The target is a putative tRNA/rRNA methyltransferase of the TrmH family. The site is a patch of strand and loop bordered by helices, and the binder, a 92-residue minibinder, meets it with its third and fourth helices.

Target sequence: MEDKSFLIEGKNSVLEALKAGRPMNKIYVKKGDRAFIKRINELARQNNVPVVEVDENYLNRISETKKHQGVIAQASLKPYLDFEELLTKASSKTREPFIAVLNEIEDPVNLGSILRTCDCLGVNGVIIPKRRACGVTPTVMKVSEGAGEYVDIARVTNIASTLEKLKEKGIWVVGADMDGEVYYEKDLTGPLALVVGGEDKGLGKLVKERCDFLVKIPMMGHVTSMNAAVAFAVIGYEIIRQRALKDAGKA

Starting binder: SDAADAQARRDFAALQAAVDAQHPPRVQDKFREAIAEGAEHLGESRDARIEVSKAHRRRVAELLTHGGFSPDVSDRMRDAMNVYTIILLRPR

The target's strands present two aromatic side chains, W172 and F213. Its loops contribute G170, T189, G190 and the charged E181, K186, D187 and D212, while its helices add E164, K167, E168, E209, R210, K246 and K250. Throughout, residues numbered up to 92 are the binder's and higher numbers are the target's. Every structure and every effect on binding here is predicted by computer, and none is measured. Each trial mutates the running best and is compared with it.

Trial 1 is S74→K in helix 4, where the serine has no consistent partner on the target. The bottom line is much better predicted binding. The lysine forms a salt bridge with D187, and on helix 3, R58 gains hydrogen bonds to the backbone of C211 and D212 while T65 settles against K186. The salt bridge from D47 to R210 is lost. A long, positive side chain probably helps by reaching a carboxylate that serine cannot. This variant becomes the running best.

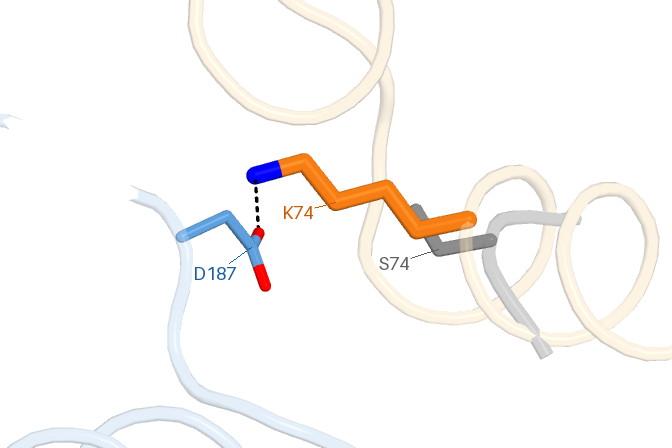
S74→K beside target D187, with the old side chain in gray, the new one in orange and target residues in blue. These views use one predicted model apiece and draw its polar contacts as dashes; the text goes by what most predictions agree on, which may be fewer bonds.

Let's talk about E62→A, trial 2. This helix 3 glutamate pairs with K186 but also lies near the like-charged E181. The mutation hurts predicted binding and is dropped. Alanine makes no lasting contact, and the hydrogen bonds from R58 and N82 to the target backbone disappear, although R57 gains one to I171. The attraction to K186 seems to be worth more than relief from E181.

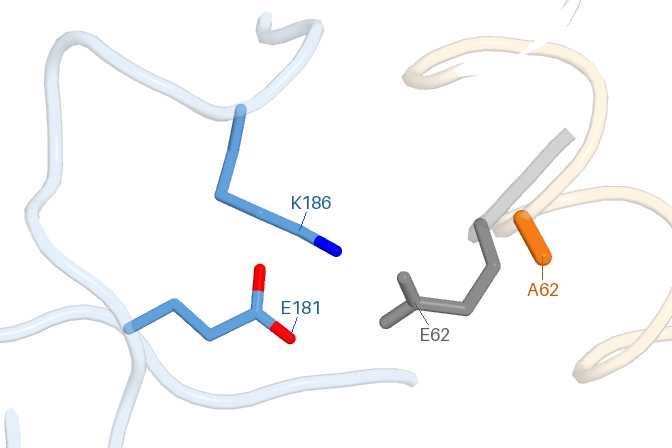
E62→A with target E181 and K186.

Trial 3 is A61→L/D72→A/R78→M. A61 rests on F213, and D72 only grazes K250. R78, in helix 4, lies against W172, T189 and G190, hydrogen-bonds to T189 and pairs with D187, despite having K246 nearby. The variant shows a large loss of predicted affinity, and the binder can no longer be placed reliably. Methionine keeps much of arginine's length but lacks its charged tip, and leucine may crowd F213, so there is more than one suspect.

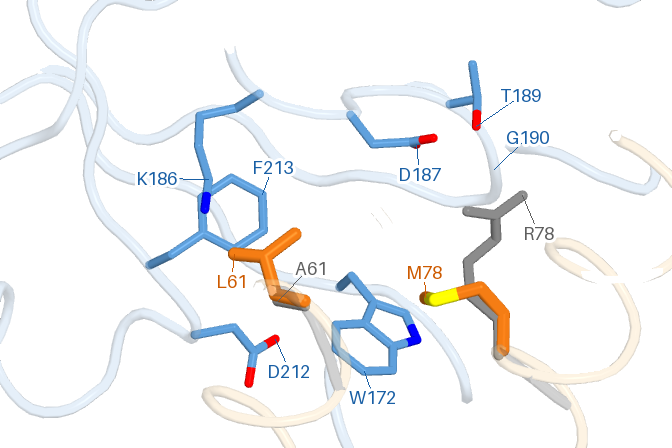
R78→M and A61→L overlaid on the earlier pose, with target W172, D187, T189 and F213.

Trial 4, P71→Q/R78→Y, replaces the same arginine along with a helix 4 proline that leans on K246. With this pair, predicted binding suffers badly, and no trustworthy arrangement of the complex emerges. Tyrosine could in principle stack on tryptophan, but it cannot form a salt bridge with D187. Losing the rigid proline may contribute too.

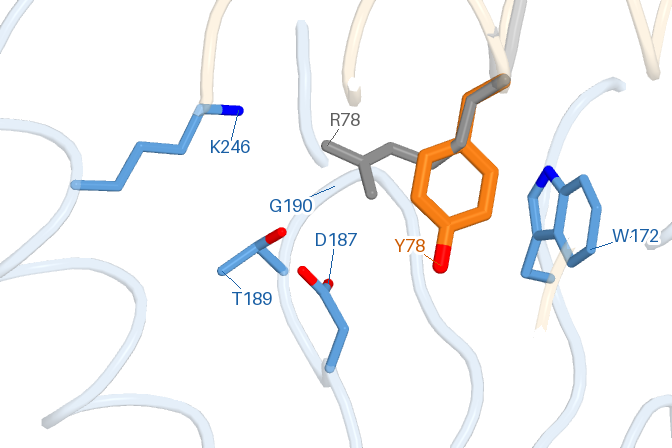
R78→Y overlaid on the earlier pose, with target W172, D187, T189 and K246.

Trial 5 is R78→I alone, at the position that touches both W172 and the D187 loop. Swapping it in leaves a far weaker predicted binder with no well-defined position on the target. Because nothing else changes, this is the clearest evidence that R78 matters. Arginine likely suits the spot by laying its long side chain against the ring while its tip serves D187 and T189, a combination that isoleucine, methionine and tyrosine all lack.

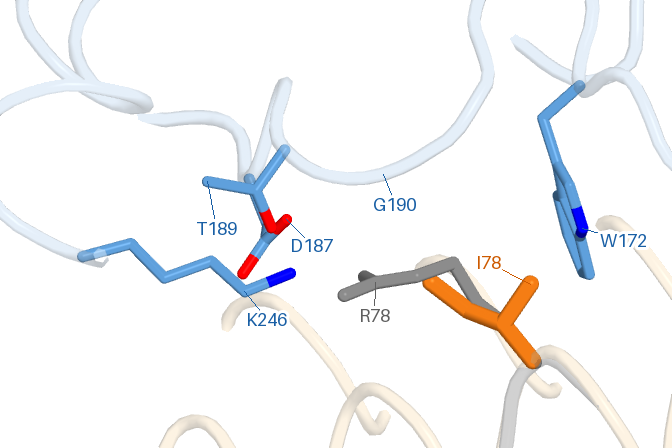
R78→I overlaid on the earlier pose, with target W172, D187, T189 and G190.

Trial 6 is E62→Y/N82→I. E62 is the partner of K186, and N82 in helix 4 sits against G170, hydrogen-bonding to its backbone and to W172. The upshot is much poorer predicted binding, with a placement too uncertain to read contacts from. Removing the acid at 62 is already costly in trial 2, and isoleucine may also suit the polar backbone at G170 poorly, but their shares cannot be separated.

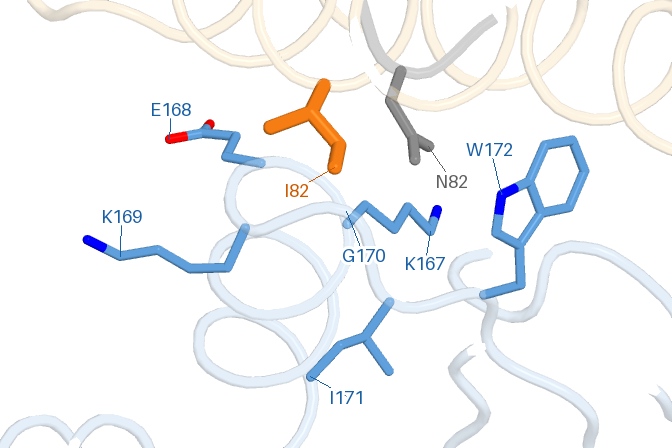
N82→I with the target stretch from K167 to W172.

Now take D72→G/K74→H/I86→V, trial 7, all in helix 4. K74 holds the salt bridge to D187, while D72 and I86 merely brush K250 and E168, respectively. The set does heavy damage to predicted binding and leaves the docking unresolved. Histidine is shorter than lysine and mostly uncharged, so it probably gives up the D187 pairing, and glycine may loosen the helix.

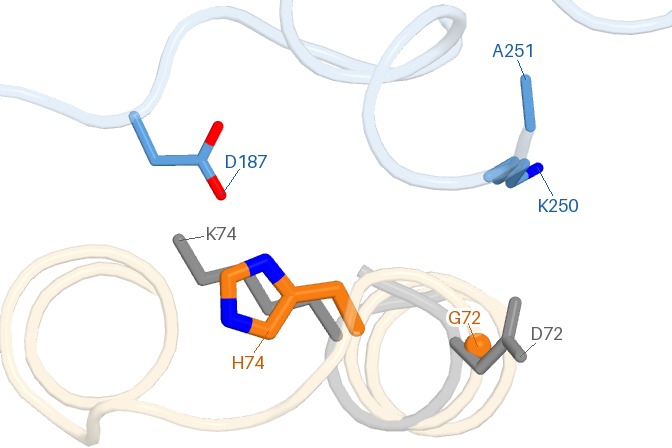
K74→H and D72→G with target D187, K250 and A251.

Trial 8 is D29→A/N82→T. D29, in helix 2, has no regular contact with the target, and N82 bonds to G170 and W172. This variant gives a gain in predicted affinity and becomes the running best. T82 stays against G170 without the asparagine's hydrogen bonds, and A29 remains out of contact. I50 now meets R210 and I86 meets E168, while R57 comes near the like-charged K167 and R58 loses its bond to C211. A compact threonine may let the helices seat better, but the contacts offer no clean explanation, and D29→A could share the credit.

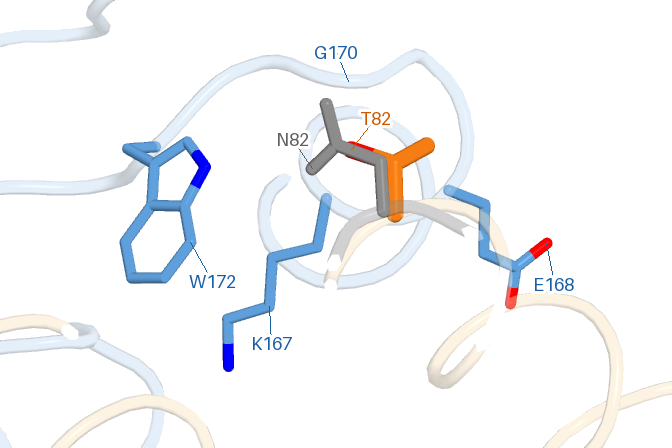
N82→T with target K167, E168, G170 and W172.

Trial 9 is S53→N/V60→M/I86→R. In helix 3, S53 has no stable partner and V60 touches W172, while I86 lies on E168. As for this trio, predicted binding improves, and all three mutations are carried forward. R86 keeps the contact with E168 and adds a hydrogen bond to its backbone. M60 stays on W172, now joined by L64, and T85 reaches E168, whereas N53 only skims K167. Fuller coverage of the tryptophan and the new backbone bond are both plausible causes.

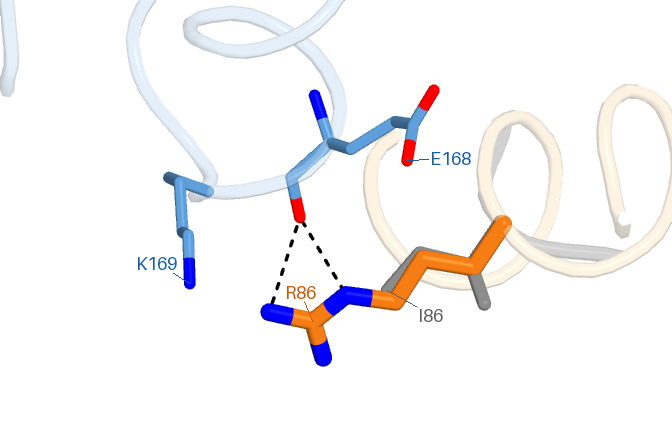
I86→R with target E168 and K169.

Trial 10 is R58→H/D72→H/K74→L. In the running best, R58 bonds to the D212 backbone, D72 pairs with K250 and K74 pairs with D187. The net result is far poorer predicted binding. H58 hardly reaches D212 and F213, H72 has no dependable contact, and L74 just brushes D187. K54 gains a bond to the E209 backbone, but E51 also comes close to that residue's negative charge. The combined loss of charge pairing and the R58 bond probably accounts for the drop.

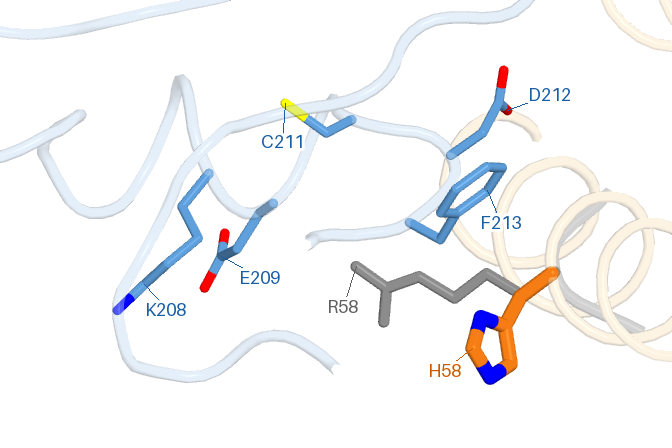
R58→H with target E209, C211, D212 and F213.

Consider R58→L/K74→F/M81→F, trial 11. It again replaces the partners of D212 and D187, along with a helix 4 methionine that lies against W172. It hurts predicted binding severely, and no credible docking remains. Leucine and phenylalanine cannot supply the polar interactions at 58 and 74, and a rigid ring at 81 may fit the tryptophan less well than flexible methionine.

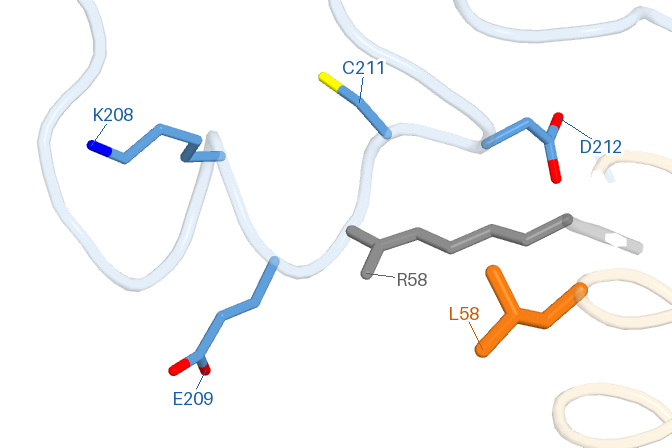
R58→L with target K208, E209, C211 and D212.

Trial 12, R58→K/E62→D, changes the helix 3 residues that engage the D212 backbone and K186. The variant comes out at about parity in predicted affinity, so the running best stands. D62 still pairs with K186. K58 trades the backbone bond for a salt bridge with E181 and contact with F213, though it is close to K186. Elsewhere, D72 loses K250 and E51 approaches E209. Set beside trial 2, this suggests that charge matters more than length at 62.

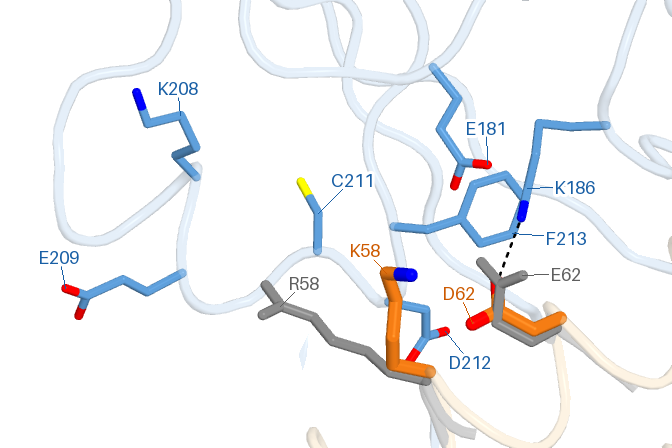
R58→K/E62→D with target E181, K186, D212 and F213.

Trial 13 is T65→R/M81→Y. T65 in helix 3 rests against K186 and hydrogen-bonds to the D187 backbone, and M81 touches W172. Here modelled binding suffers greatly. R65 pairs with E181, but it lacks the backbone bond and puts a positive charge beside K186. Y81 still touches W172, and L89 gains E168, yet the contacts of I50 with R210, R58 with D212 and T85 with K167 are gone. Such scattered losses suggest that the bulkier side chains shift the binder, at a cost the new salt bridge does not repay.

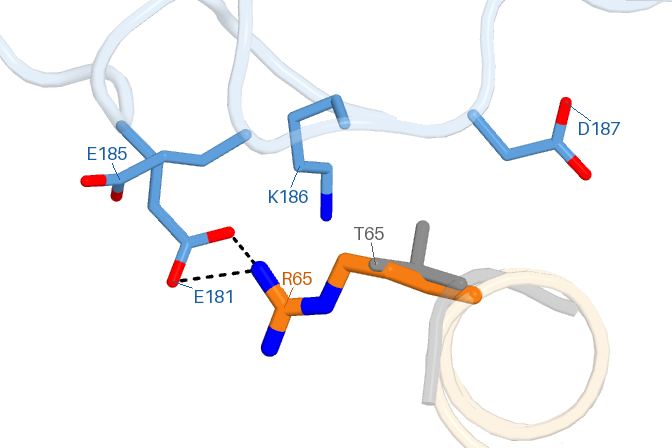
T65→R with target E181, E185, K186 and D187.

Trial 14 is D47→E/R57→L, both in helix 3. D47 pairs with R210, while R57 runs along K167 and W172 and forms a salt bridge with D212. Making these swaps is expected to leave a much weaker binder, and its position on the target becomes uncertain. Since glutamate keeps the charge at 47, the loss of arginine is the likelier cause.

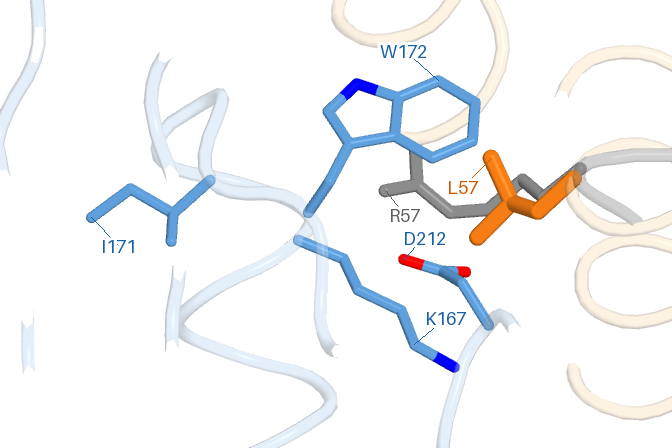
R57→L overlaid on the earlier pose, with target K167, I171, W172 and D212.

Trial 15 is R57→H/L64→F/L89→I. R57 and L64 both touch W172, and L89 in helix 4 makes only glancing contact with E164 and E168. The bottom line is far worse predicted binding, without a reliable complex to inspect. Histidine probably cannot replace the salt bridge to D212, and phenylalanine may crowd the tryptophan. This agrees with trial 14, although neither changes R57 alone.

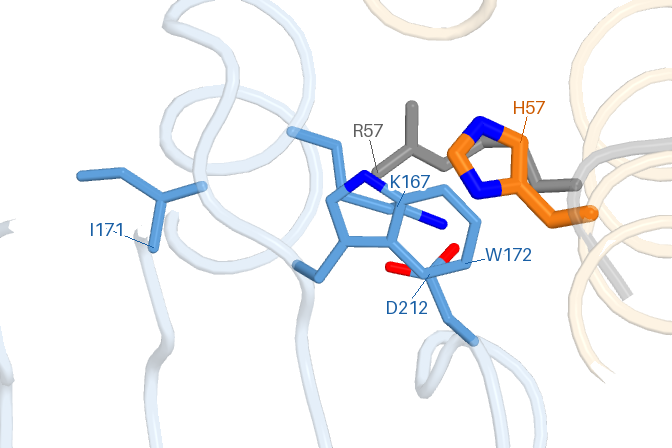
R57→H with target K167, I171, W172 and D212.

Let's look at K54→R, trial 16, where the helix 3 lysine lightly touches E209. It leaves predicted binding about the same and is not kept. Arginine lies against E209 and hydrogen-bonds to its backbone, while D72 loses its salt bridge to K250. The changes may cancel, or these contacts may simply contribute little.

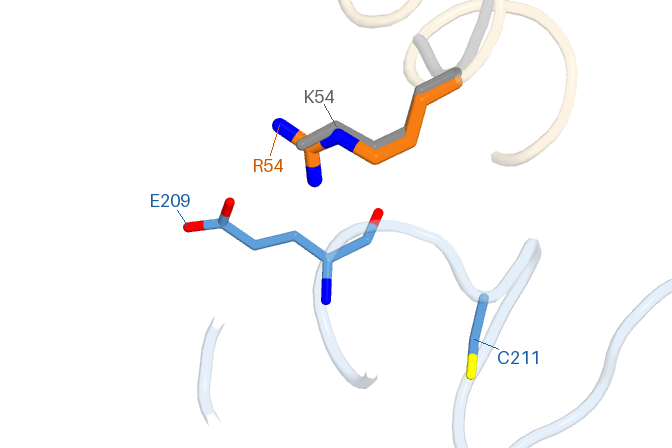
K54→R with target E209 and C211.

The best design overall is the trial 9 variant, which carries D29→A/S53→N/V60→M/S74→K/N82→T/I86→R. Its predicted binding is far better than the starting design's, and its interface is modelled with confidence.

Final binder: SDAADAQARRDFAALQAAVDAQHPPRVQAKFREAIAEGAEHLGESRDARIEVNKAHRRRMAELLTHGGFSPDVKDRMRDAMTVYTRILLRPR

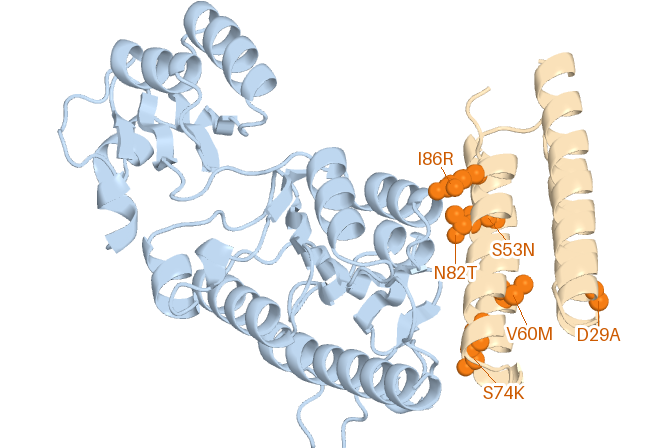
The whole final complex, with the target in pale blue, the binder in pale orange and the side chains that differ from the start as orange spheres.

For this target, the predictions favor a binder that surrounds W172 with nonaromatic side chains and matches the charges around it. M60, L64 and M81 supply hydrophobic cover, and a small A61 sits against F213. R57 and R78 lie against the tryptophan while pairing with D212 and D187, respectively. The evidence from single mutations is strongest for arginine at 78, lysine at 74 facing D187, and an acid at 62 facing K186. The favored design also has threonine at 65 and arginine at 86 bonding to the target backbone, and a compact threonine at 82 against G170, though these positions are only tested in combination.

Swaps that keep the charge at 54, 58 and 62 appear to be tolerated without a predicted gain. The predictions argue against removing the positive partners of D187 and D212 or neutralizing position 62. They also disfavor every variant that adds an aromatic ring beside W172, with the caveat that each of those carries other mutations as well.